# Reviewing a minibinder against a Burkholderiales DUF1850 protein

This site on a DUF1850 domain-containing protein from Burkholderiales posed a problem of mixed chemistry. Aromatic and aliphatic side chains lay among charged residues and exposed backbone, spread over strands and loops. A binder had to cover the nonpolar surface while offering partners to the polar groups it displaced from water. All structures and binding outcomes here are computational predictions, and none came from an assay.

Target sequence: MLAALCLAAGGFHATVAADAFTLSWRHSIEKIEWRESYLIRDNRLFIADAAVRGSGAGMDPPEGARLEHGAWHYRPAQPWRESIVLSRSEFAGDYLLCTERRCAPLETWMAGAPAGVPAELSACRTERR

Starting 63-residue binder: SAKEILKILYKEFKKENNIKISKMEFATKVDGPQDKEIMKKIEKNPKLKKLYDEYIEELKKEQ

Here is the predicted structure of the unmutated complex.
């Protein structure tokens, strides 16, 4: 059994064999790129790094954040997740999902999913092959 | 503006829940890949829920 990312929306389901992935999106207020880097461990999601381009105008960086090439990098205070919900479904195409083997817009990974339905991403297991 | 409402929501959330969290982290947990536990705390508190709903409505106007 290998680590995988499970994608669900409505009746749509997909399984992506991976032990790590990133999500990038443009924040609705600041219109700047946010990125979260995930590890899939112990049948959970672990946020190993979060990055925000620019200063996040008017936002204080968290304690321990490091500025690298115009982006603030930090680790969330509570990095473990059972799942995450991408509830901005009208903007679901704004998410870029990357694994080691592939980067594509989320809607490409979920090409059979109903439009406008929030996507749930969670850790799961798959068999090799 | 939506930015100002988010600031107010963050301050009230911290006060009501006594959680150490930065504004940057909070913003990603309510407006990007949502954190279910944080959203549950907002939904259960009428003051926070109202602020969250106002935030979402203001975002829609600013599109």
């Amino acid at each position: 059994m290998l680590a995988a990312l499970c994608l669900a929306a409505g009746g749509f389901h997909a399984t992506v064999a991976a032990d790590a992935f990133t999500l990038s999106w443009r924040h609705s207020i600041e219109k700047i790129e946010w990125r979260e880097s995930y590890l899939i461990r112990d049948n959970r999601l672990f946020i190993a790094d979060a990055a925000v381009r620019g200063s996040g105008a008017g936002m204080d960086p968290p304690e321990g954040a490091r500025l690298e090439h115009g982006a603030w990098h930090y680790r969330p205070a509570q990095p473990w997740r059972e799942s995450i919900v991408l509830s901005r479904s009208e903007f679901a195409g704004d998410y870029l999902l990357c694994t080691e083997r592939r980067c594509a817009p989320l809607e490409t990974w979920m090409a059979g999913a109903p439009a406008g339905v929030p996507a749930e991403l969670s850790a799961c297991r798959t068999e090799r092959r | 503006s939506a930015k100002e409402i988010l600031k107010i929501l963050y301050k009230e959330f911290k006060k009501e829940n006594n959680i150490k969290i930065s504004k940057m982290e909070f913003a990603t947990k309510v407006d990007g890949p949502q954190d279910k536990e944080i959203m549950k705390k907002i939904e259960k508190n009428p003051k926070l829920k109202k602020l969250y709903d106002e935030y979402i409505e203001e975002l829609k106007k600013e599109q």

In the starting model, the binder's second helix laid M24 against the target's W34, V52, G56, M59 and P62. In the following loop, binder P33 met target L23, W25, I84, L86 and Y95. Each trial mutated the parent sequence, meaning the best design up to that point.

## Trial 1: Q34F

Binder Q34, in the loop after helix 2, shared a backbone hydrogen bond with target V85. Q34F had a neutral influence on predicted binding and was not kept. Phenylalanine preserved that bond and packed against V85, while binder D31 gained contact with target H27, but these additions brought no clear benefit.

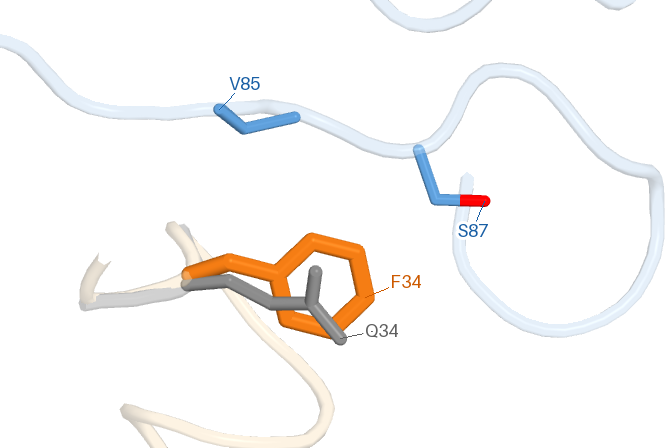
Q34F near target V85 and S87, with the old side chain gray, the new one orange and target residues blue. Dashes in these pictures mark polar contacts in a single prediction; the text counts only contacts that most of the models share.

## Trial 2: S22D + E25R

Binder S22, just before helix 2, rested on target P62. E25, within that helix, lay against target Y74, P76 and A77 and hydrogen-bonded to the A77 backbone. With both mutated, predicted affinity fell, and the parent sequence stayed. No reliable bound arrangement emerged. Charge beside a proline or charge reversal at position 25 could each have been responsible.

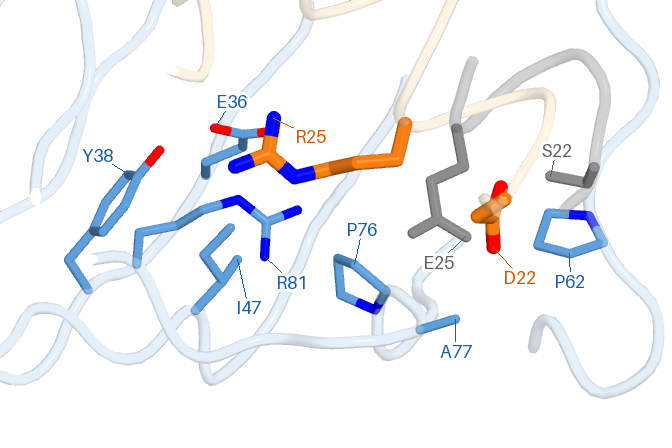
S22D + E25R with target residues including P62, P76, A77 and R81.

## Trial 3: L6R + E25R

Binder L6, in helix 1, made a nonpolar contact with target I29, and E25 held the A77 backbone. Computed affinity after L6R + E25R stood below that of the parent sequence, so both were discarded. The model could not place this variant with confidence. Arginine cannot accept hydrogen bonds as glutamate does, but putting a charge against I29 was also a plausible cost.

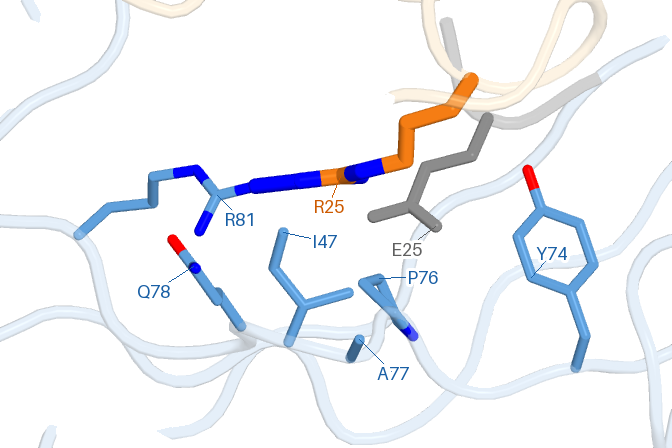
E25R near target Y74, P76, A77 and R81.

## Trial 4: K3H

Binder K3, in helix 1, leaned on target I29 and formed a salt bridge with target E30. The K3H variant was expected to bind about as tightly as the parent sequence and was set aside. Histidine only grazed target I29, E30, G58 and M59, suggesting that the salt bridge contributed little, perhaps because water competed for it.

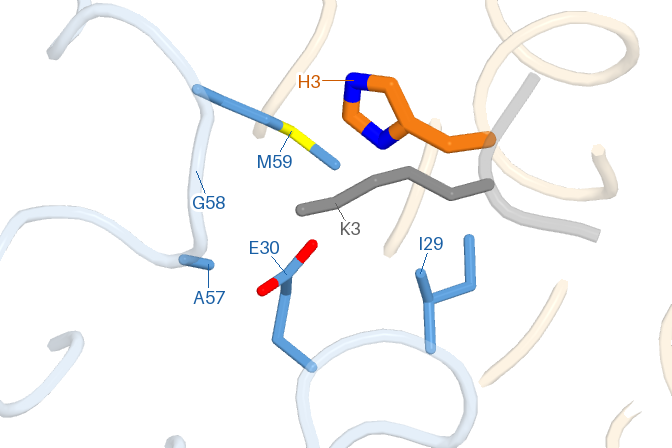
K3H near target I29, E30, G58 and M59.

## Trial 5: K7A + G32A

Binder K7, in helix 1, had no consistent target contact, while G32, directly after helix 2, hydrogen-bonded through its backbone to target Y95. This variant was dropped, being predicted to bind worse. Its position on the target was uncertain. G32A was the likelier cause, since even a methyl group can crowd a close approach or restrict a turn, although it was not tested alone.

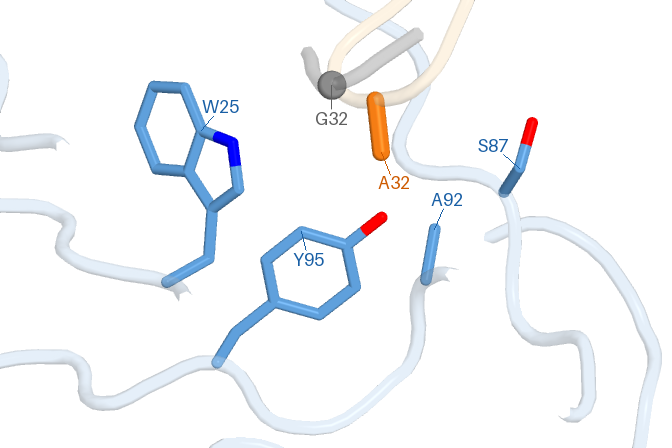
G32A near target W25, S87, A92 and Y95.

## Trial 6: E25D + D31R

Both positions lay in binder helix 2, where E25 bonded to the target's A77 backbone and D31 to target S28. Together the mutations disfavored predicted binding and were rejected. No dependable complex was obtained. Aspartate kept the charge at position 25 but may have lacked the reach, while arginine at 31 replaced a compact hydrogen-bond acceptor with a long donor.

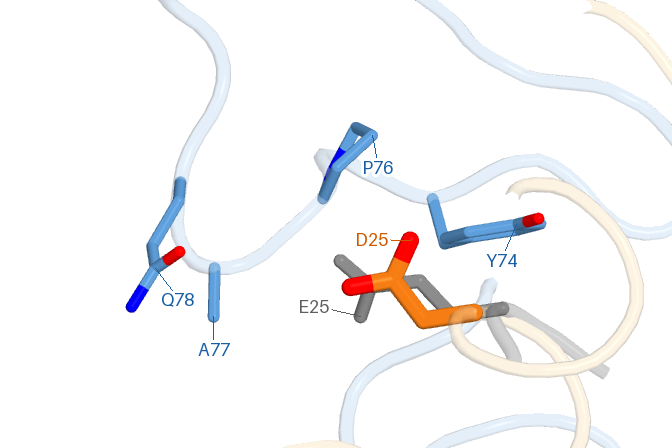
E25D near target Y74, P76, A77 and Q78.

## Trial 7: A27P + Q34E

Binder A27, in helix 2, brushed target H27, W34 and M59, and Q34 paired with the V85 backbone. With A27P + Q34E, predicted affinity fell sharply, and neither was retained. The variant had no trustworthy docked structure. Proline lacks the amide hydrogen that a helix needs and may have distorted this central one, though a cost from the new charge at 34 could not be excluded.

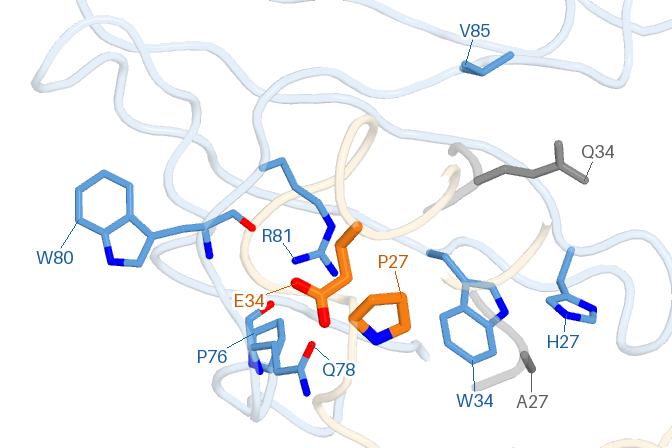
A27P + Q34E overlaid on the parent's pose, with target residues including H27, W34, R81 and V85.

## Trial 8: K23Y

Binder K23, at the start of helix 2, packed against target M59. Predicted affinity after K23Y stood level with that of the parent sequence, which remained unchanged. Tyrosine also lay on M59, and binder L59 picked up target I29. The ring apparently offered M59 little beyond what lysine's hydrocarbon stem already supplied.

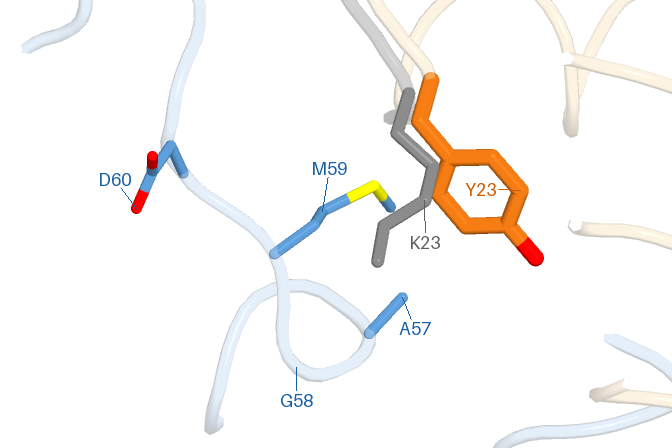
K23Y beside target A57, G58, M59 and D60.

## Trial 9: K3Y + Q34F

Binder K3 contacted target I29 and E30, and Q34 bonded to the backbone of target V85. The double mutant was expected to bind about as tightly as the parent sequence and was not adopted. Y3 covered target I29 and the A57–M59 loop, hydrogen-bonding to that loop's backbone, while F34 again packed on V85. The E30 salt bridge disappeared, as did binder D35's packing against target R81, so gains and losses may have cancelled.

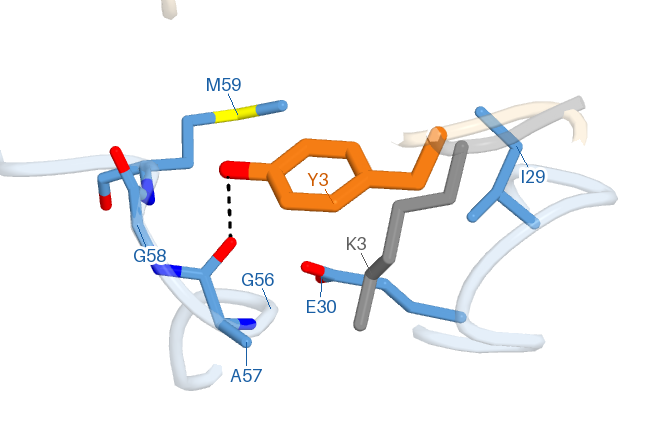
K3Y near target I29, E30, A57, G58 and M59.

## Trial 10: K3L + E25L

Leucine replaced binder K3, the partner of target E30, and E25, the partner of the A77 backbone. The variant was dropped for weaker predicted binding. Its binding mode was unresolved. Because position 3 had tolerated losing its salt bridge, suspicion fell on L25, which could offer nonpolar packing but no side-chain hydrogen bond.

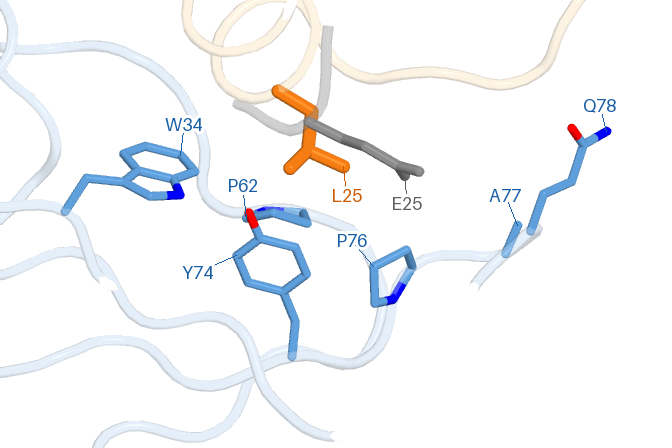
E25L near target P62, Y74, P76 and A77.

## Trial 11: G32I

Binder G32 bonded through its backbone to target Y95, immediately before the extensively packed P33. G32I disfavored predicted binding and was not carried forward. No convincing complex was modelled. This single mutation agreed with the result for the pair containing G32A, suggesting that the loop needed glycine's small size or backbone freedom.

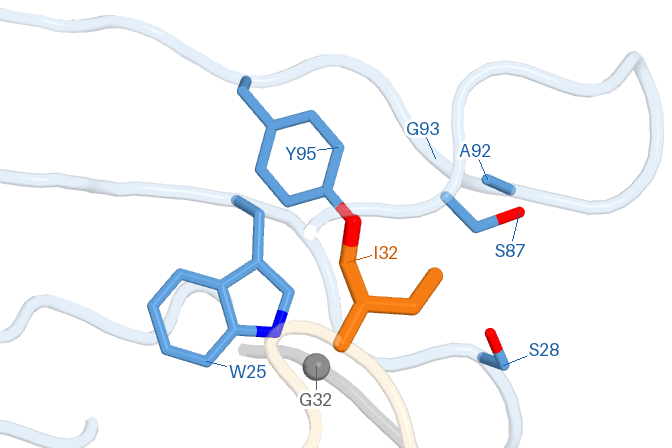
G32I near target W25, S28, S87 and Y95.

## Trial 12: K7V + Q63M

Binder K7 had no regular target partner, and the C-terminal Q63 rested on target F91. With K7V + Q63M, computed affinity held steady, and the parent sequence was retained. V7 likewise made no lasting contact, and M63 still packed on F91. This tolerance at position 7 strengthened the case against G32A in trial 5.

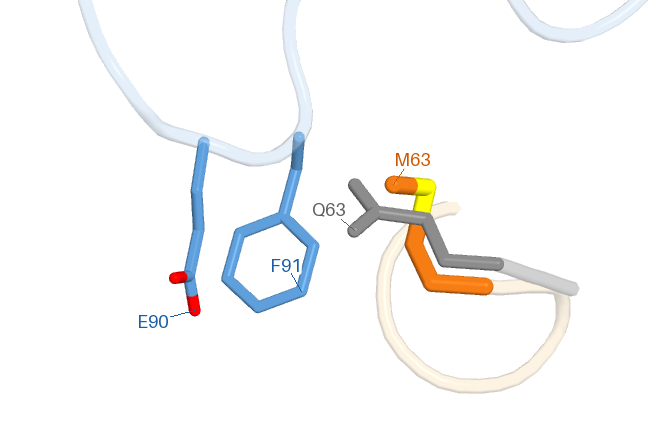
Q63M beside target E90 and F91.

## Trial 13: Q34L

Binder Q34 contributed its backbone bond to the target strand at V85. Predicted affinity after Q34L stood above that of the parent sequence, and this variant became the new parent. Leucine kept the bond, packed on V85 and added a backbone hydrogen bond to target R81. Binder D31 gained contact with target H27, while D35 stopped packing on R81. Phenylalanine had also reached V85 without benefit, so nonpolar contact alone was not the explanation. The smaller leucine may have let the loop settle more favorably toward R81.

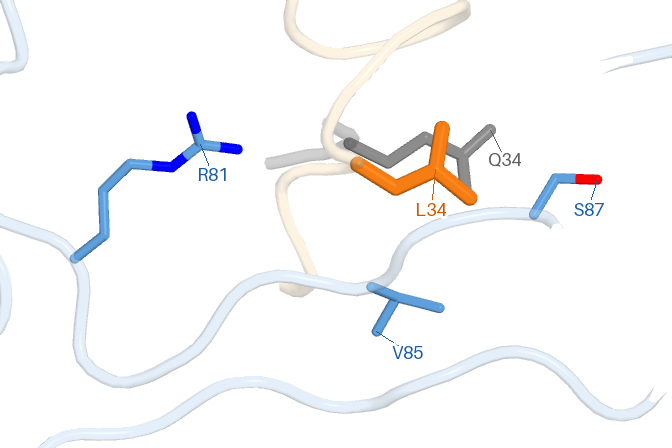
Q34L near target R81, V85 and S87.

## Trial 14: I19L + Q63M

In the new parent, binder I19, in the loop before helix 2, packed on target Q78, and Q63 hydrogen-bonded to the target's F91 backbone. The double mutant was expected to bind more weakly and was discarded. L19 scarcely reached Q78, and binder K20 and K29 both lost hydrogen bonds to that residue. M63 packed on F91 without the hydrogen bond, and binder D35 returned to packing on target R81. Q63M had been tolerated earlier, which pointed to I19L, but Q63 now had a bond to lose as well.

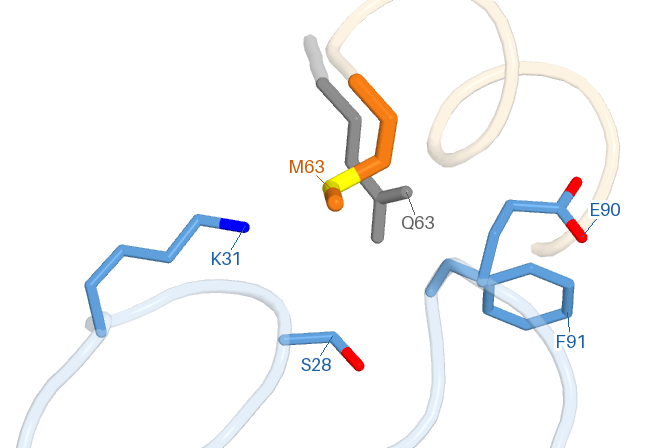
Q63M near target S28, K31, E90 and F91.

## Trial 15: T28I + L34Y

Binder T28, in helix 2, packed against target W25 and W34 and hydrogen-bonded to target E36. Binder L34 engaged target R81 and V85. The variant was dropped, with far worse predicted binding. It could not be docked convincingly. Both replacements added bulk. Since a phenyl ring had been tolerated at 34, crowding of the tryptophans by I28 seemed plausible, but tyrosine's hydroxyl was not tested separately.

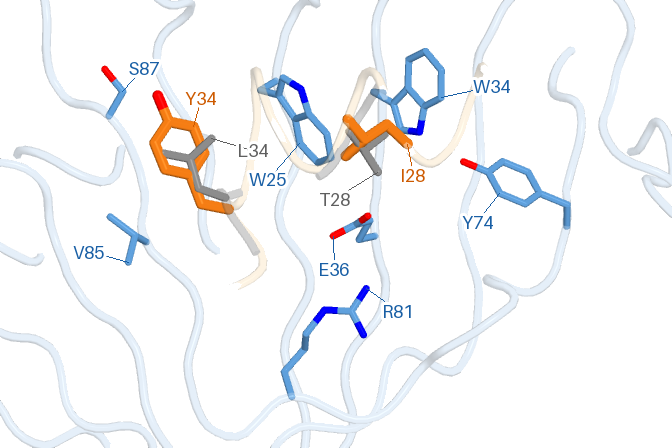
T28I + L34Y with target residues including W25, W34, E36 and V85.

## Trial 16: K23E + T28A

Binder K23 lay on target M59, and T28 contacted target W25, W34 and E36. Together, K23E + T28A favored predicted binding, and both entered the parent sequence. E23 kept M59 and reached target D60, hydrogen-bonding to its backbone despite the nearby like charge. A28 retained only W34. Binder M24 gained a backbone bond with D60, while L6 reached target M59 and K7 bonded to the G58 backbone. A smaller residue at 28 may have let the helix sit closer, and glutamate suits a helix's first turn, but neither mutation was isolated.

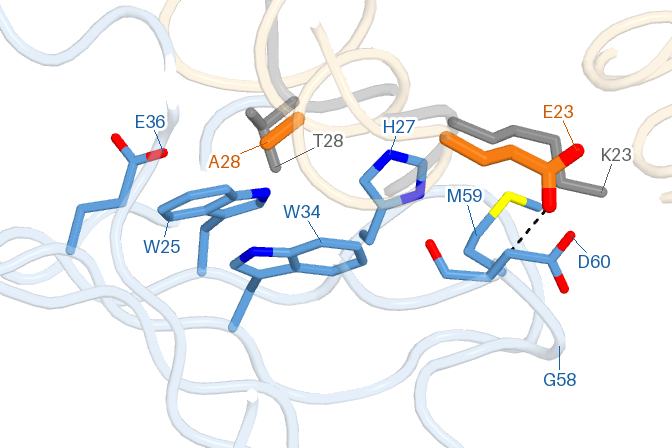
K23E + T28A with target residues including W25, W34, M59 and D60.

## Trial 17: K20R + E25K

Binder K20, in the loop before helix 2, bonded through its backbone to target Q78. E25 now packed on target P76 and A77 and bonded to the backbones of A77 and Q78. With this pair, predicted affinity fell steeply, and the parent sequence stayed. No credible bound structure resulted. K20R was conservative, so the charge reversal at position 25 was the stronger suspect.

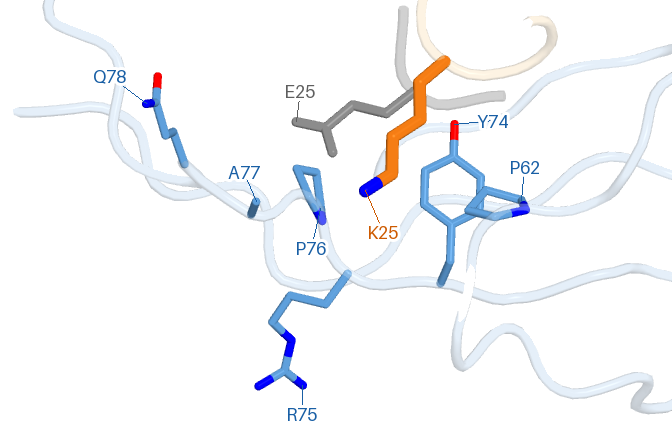
E25K near target Y74, P76, A77 and Q78.

## Trial 18: E25I + D31S

Binder E25 held the target's A77 and Q78 backbone, while D31 packed on target H27 and hydrogen-bonded to H27 and S28. Computed affinity after E25I + D31S stood far below that of the parent sequence, and both were rejected. The variant's placement was again doubtful. Removing both carboxylates probably loosened polar attachments at opposite ends of helix 2.

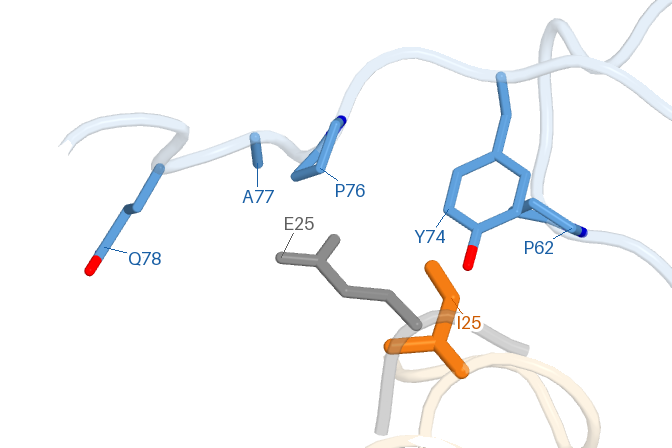
E25I near target P62, Y74, P76 and A77.

## Trial 19: L9F + K29Q

Binder L9, in helix 1, had no persistent target contact. K29, in helix 2, bonded to the target's Q78 backbone but also lay against the positively charged R81. The double mutant was expected to bind more tightly and became the parent sequence. Q29 only skimmed R81, and F9 had no stable target contact either. Binder D31 gained packing and a backbone bond at target S28. Binder K20 exchanged its Q78 bond for packing on A77, and the L6 and K7 contacts with target M59 and G58 were lost. Relief of repulsion from R81 was a reasonable explanation, although F9 might have helped through the binder's own fold.

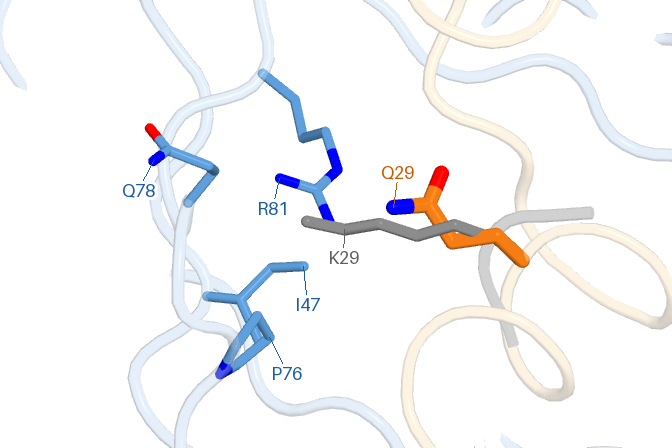
K29Q near target I47, P76, Q78 and R81.

## The resulting design

The best design combined L9F + K23E + T28A + K29Q + Q34L. It was predicted to bind far better than the starting binder, with a confidently modelled interface.

Final binder: SAKEILKIFYKEFKKENNIKISEMEFAAQVDGPLDKEIMKKIEKNPKLKKLYDEYIEELKKEQ

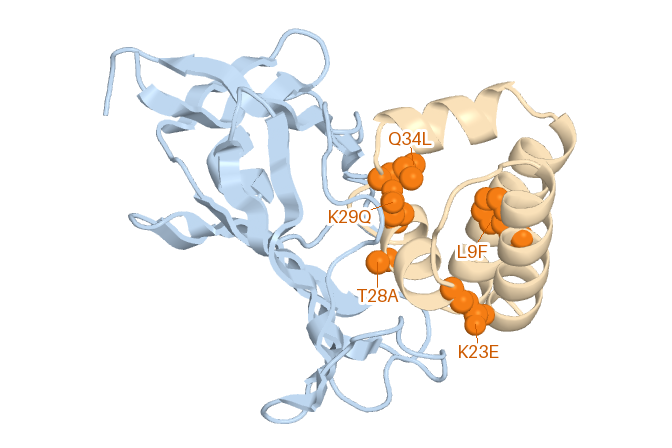
The final complex, with the target pale blue, the binder pale orange and the side chains that differ from the start as orange spheres.

## What the target wants from a binder

The predictions favored a binder built around helix 2 and its following loop. Binder M24 supplied nonpolar packing among target W34, V52, M59, P61, P62 and Y74, while P33 covered L23, W25, I84, L86 and Y95. Neither was mutated, so their importance was inferred from contacts. Around them, the models favored small residues: alanine at binder positions 27 and 28, and glycine at 32.

Polar attachments came from binder E25 to the target's A77 backbone, D31 to S28, D35 to R81 and K36 to E120. Every variant replacing E25 or D31 was predicted to bind worse, although each carried two mutations. Leucine at 34, paired with the V85 backbone, was the only individually demonstrated gain in predicted binding, yet its R81 bond and V85 packing did not persist in the final model. Glutamate at 23, glutamine at 29 and phenylalanine at 9 were supported only as members of pairs. Positions 3 and 7 appeared permissive.

The predictions argued against a side chain at 32 and, less directly, against proline within helix 2, extra bulk at 28, loss of the carboxylates at 25 and 31, and positive charge beside target R81. Adding aromatic rings at binder positions 3, 23 or 34 brought no predicted gain.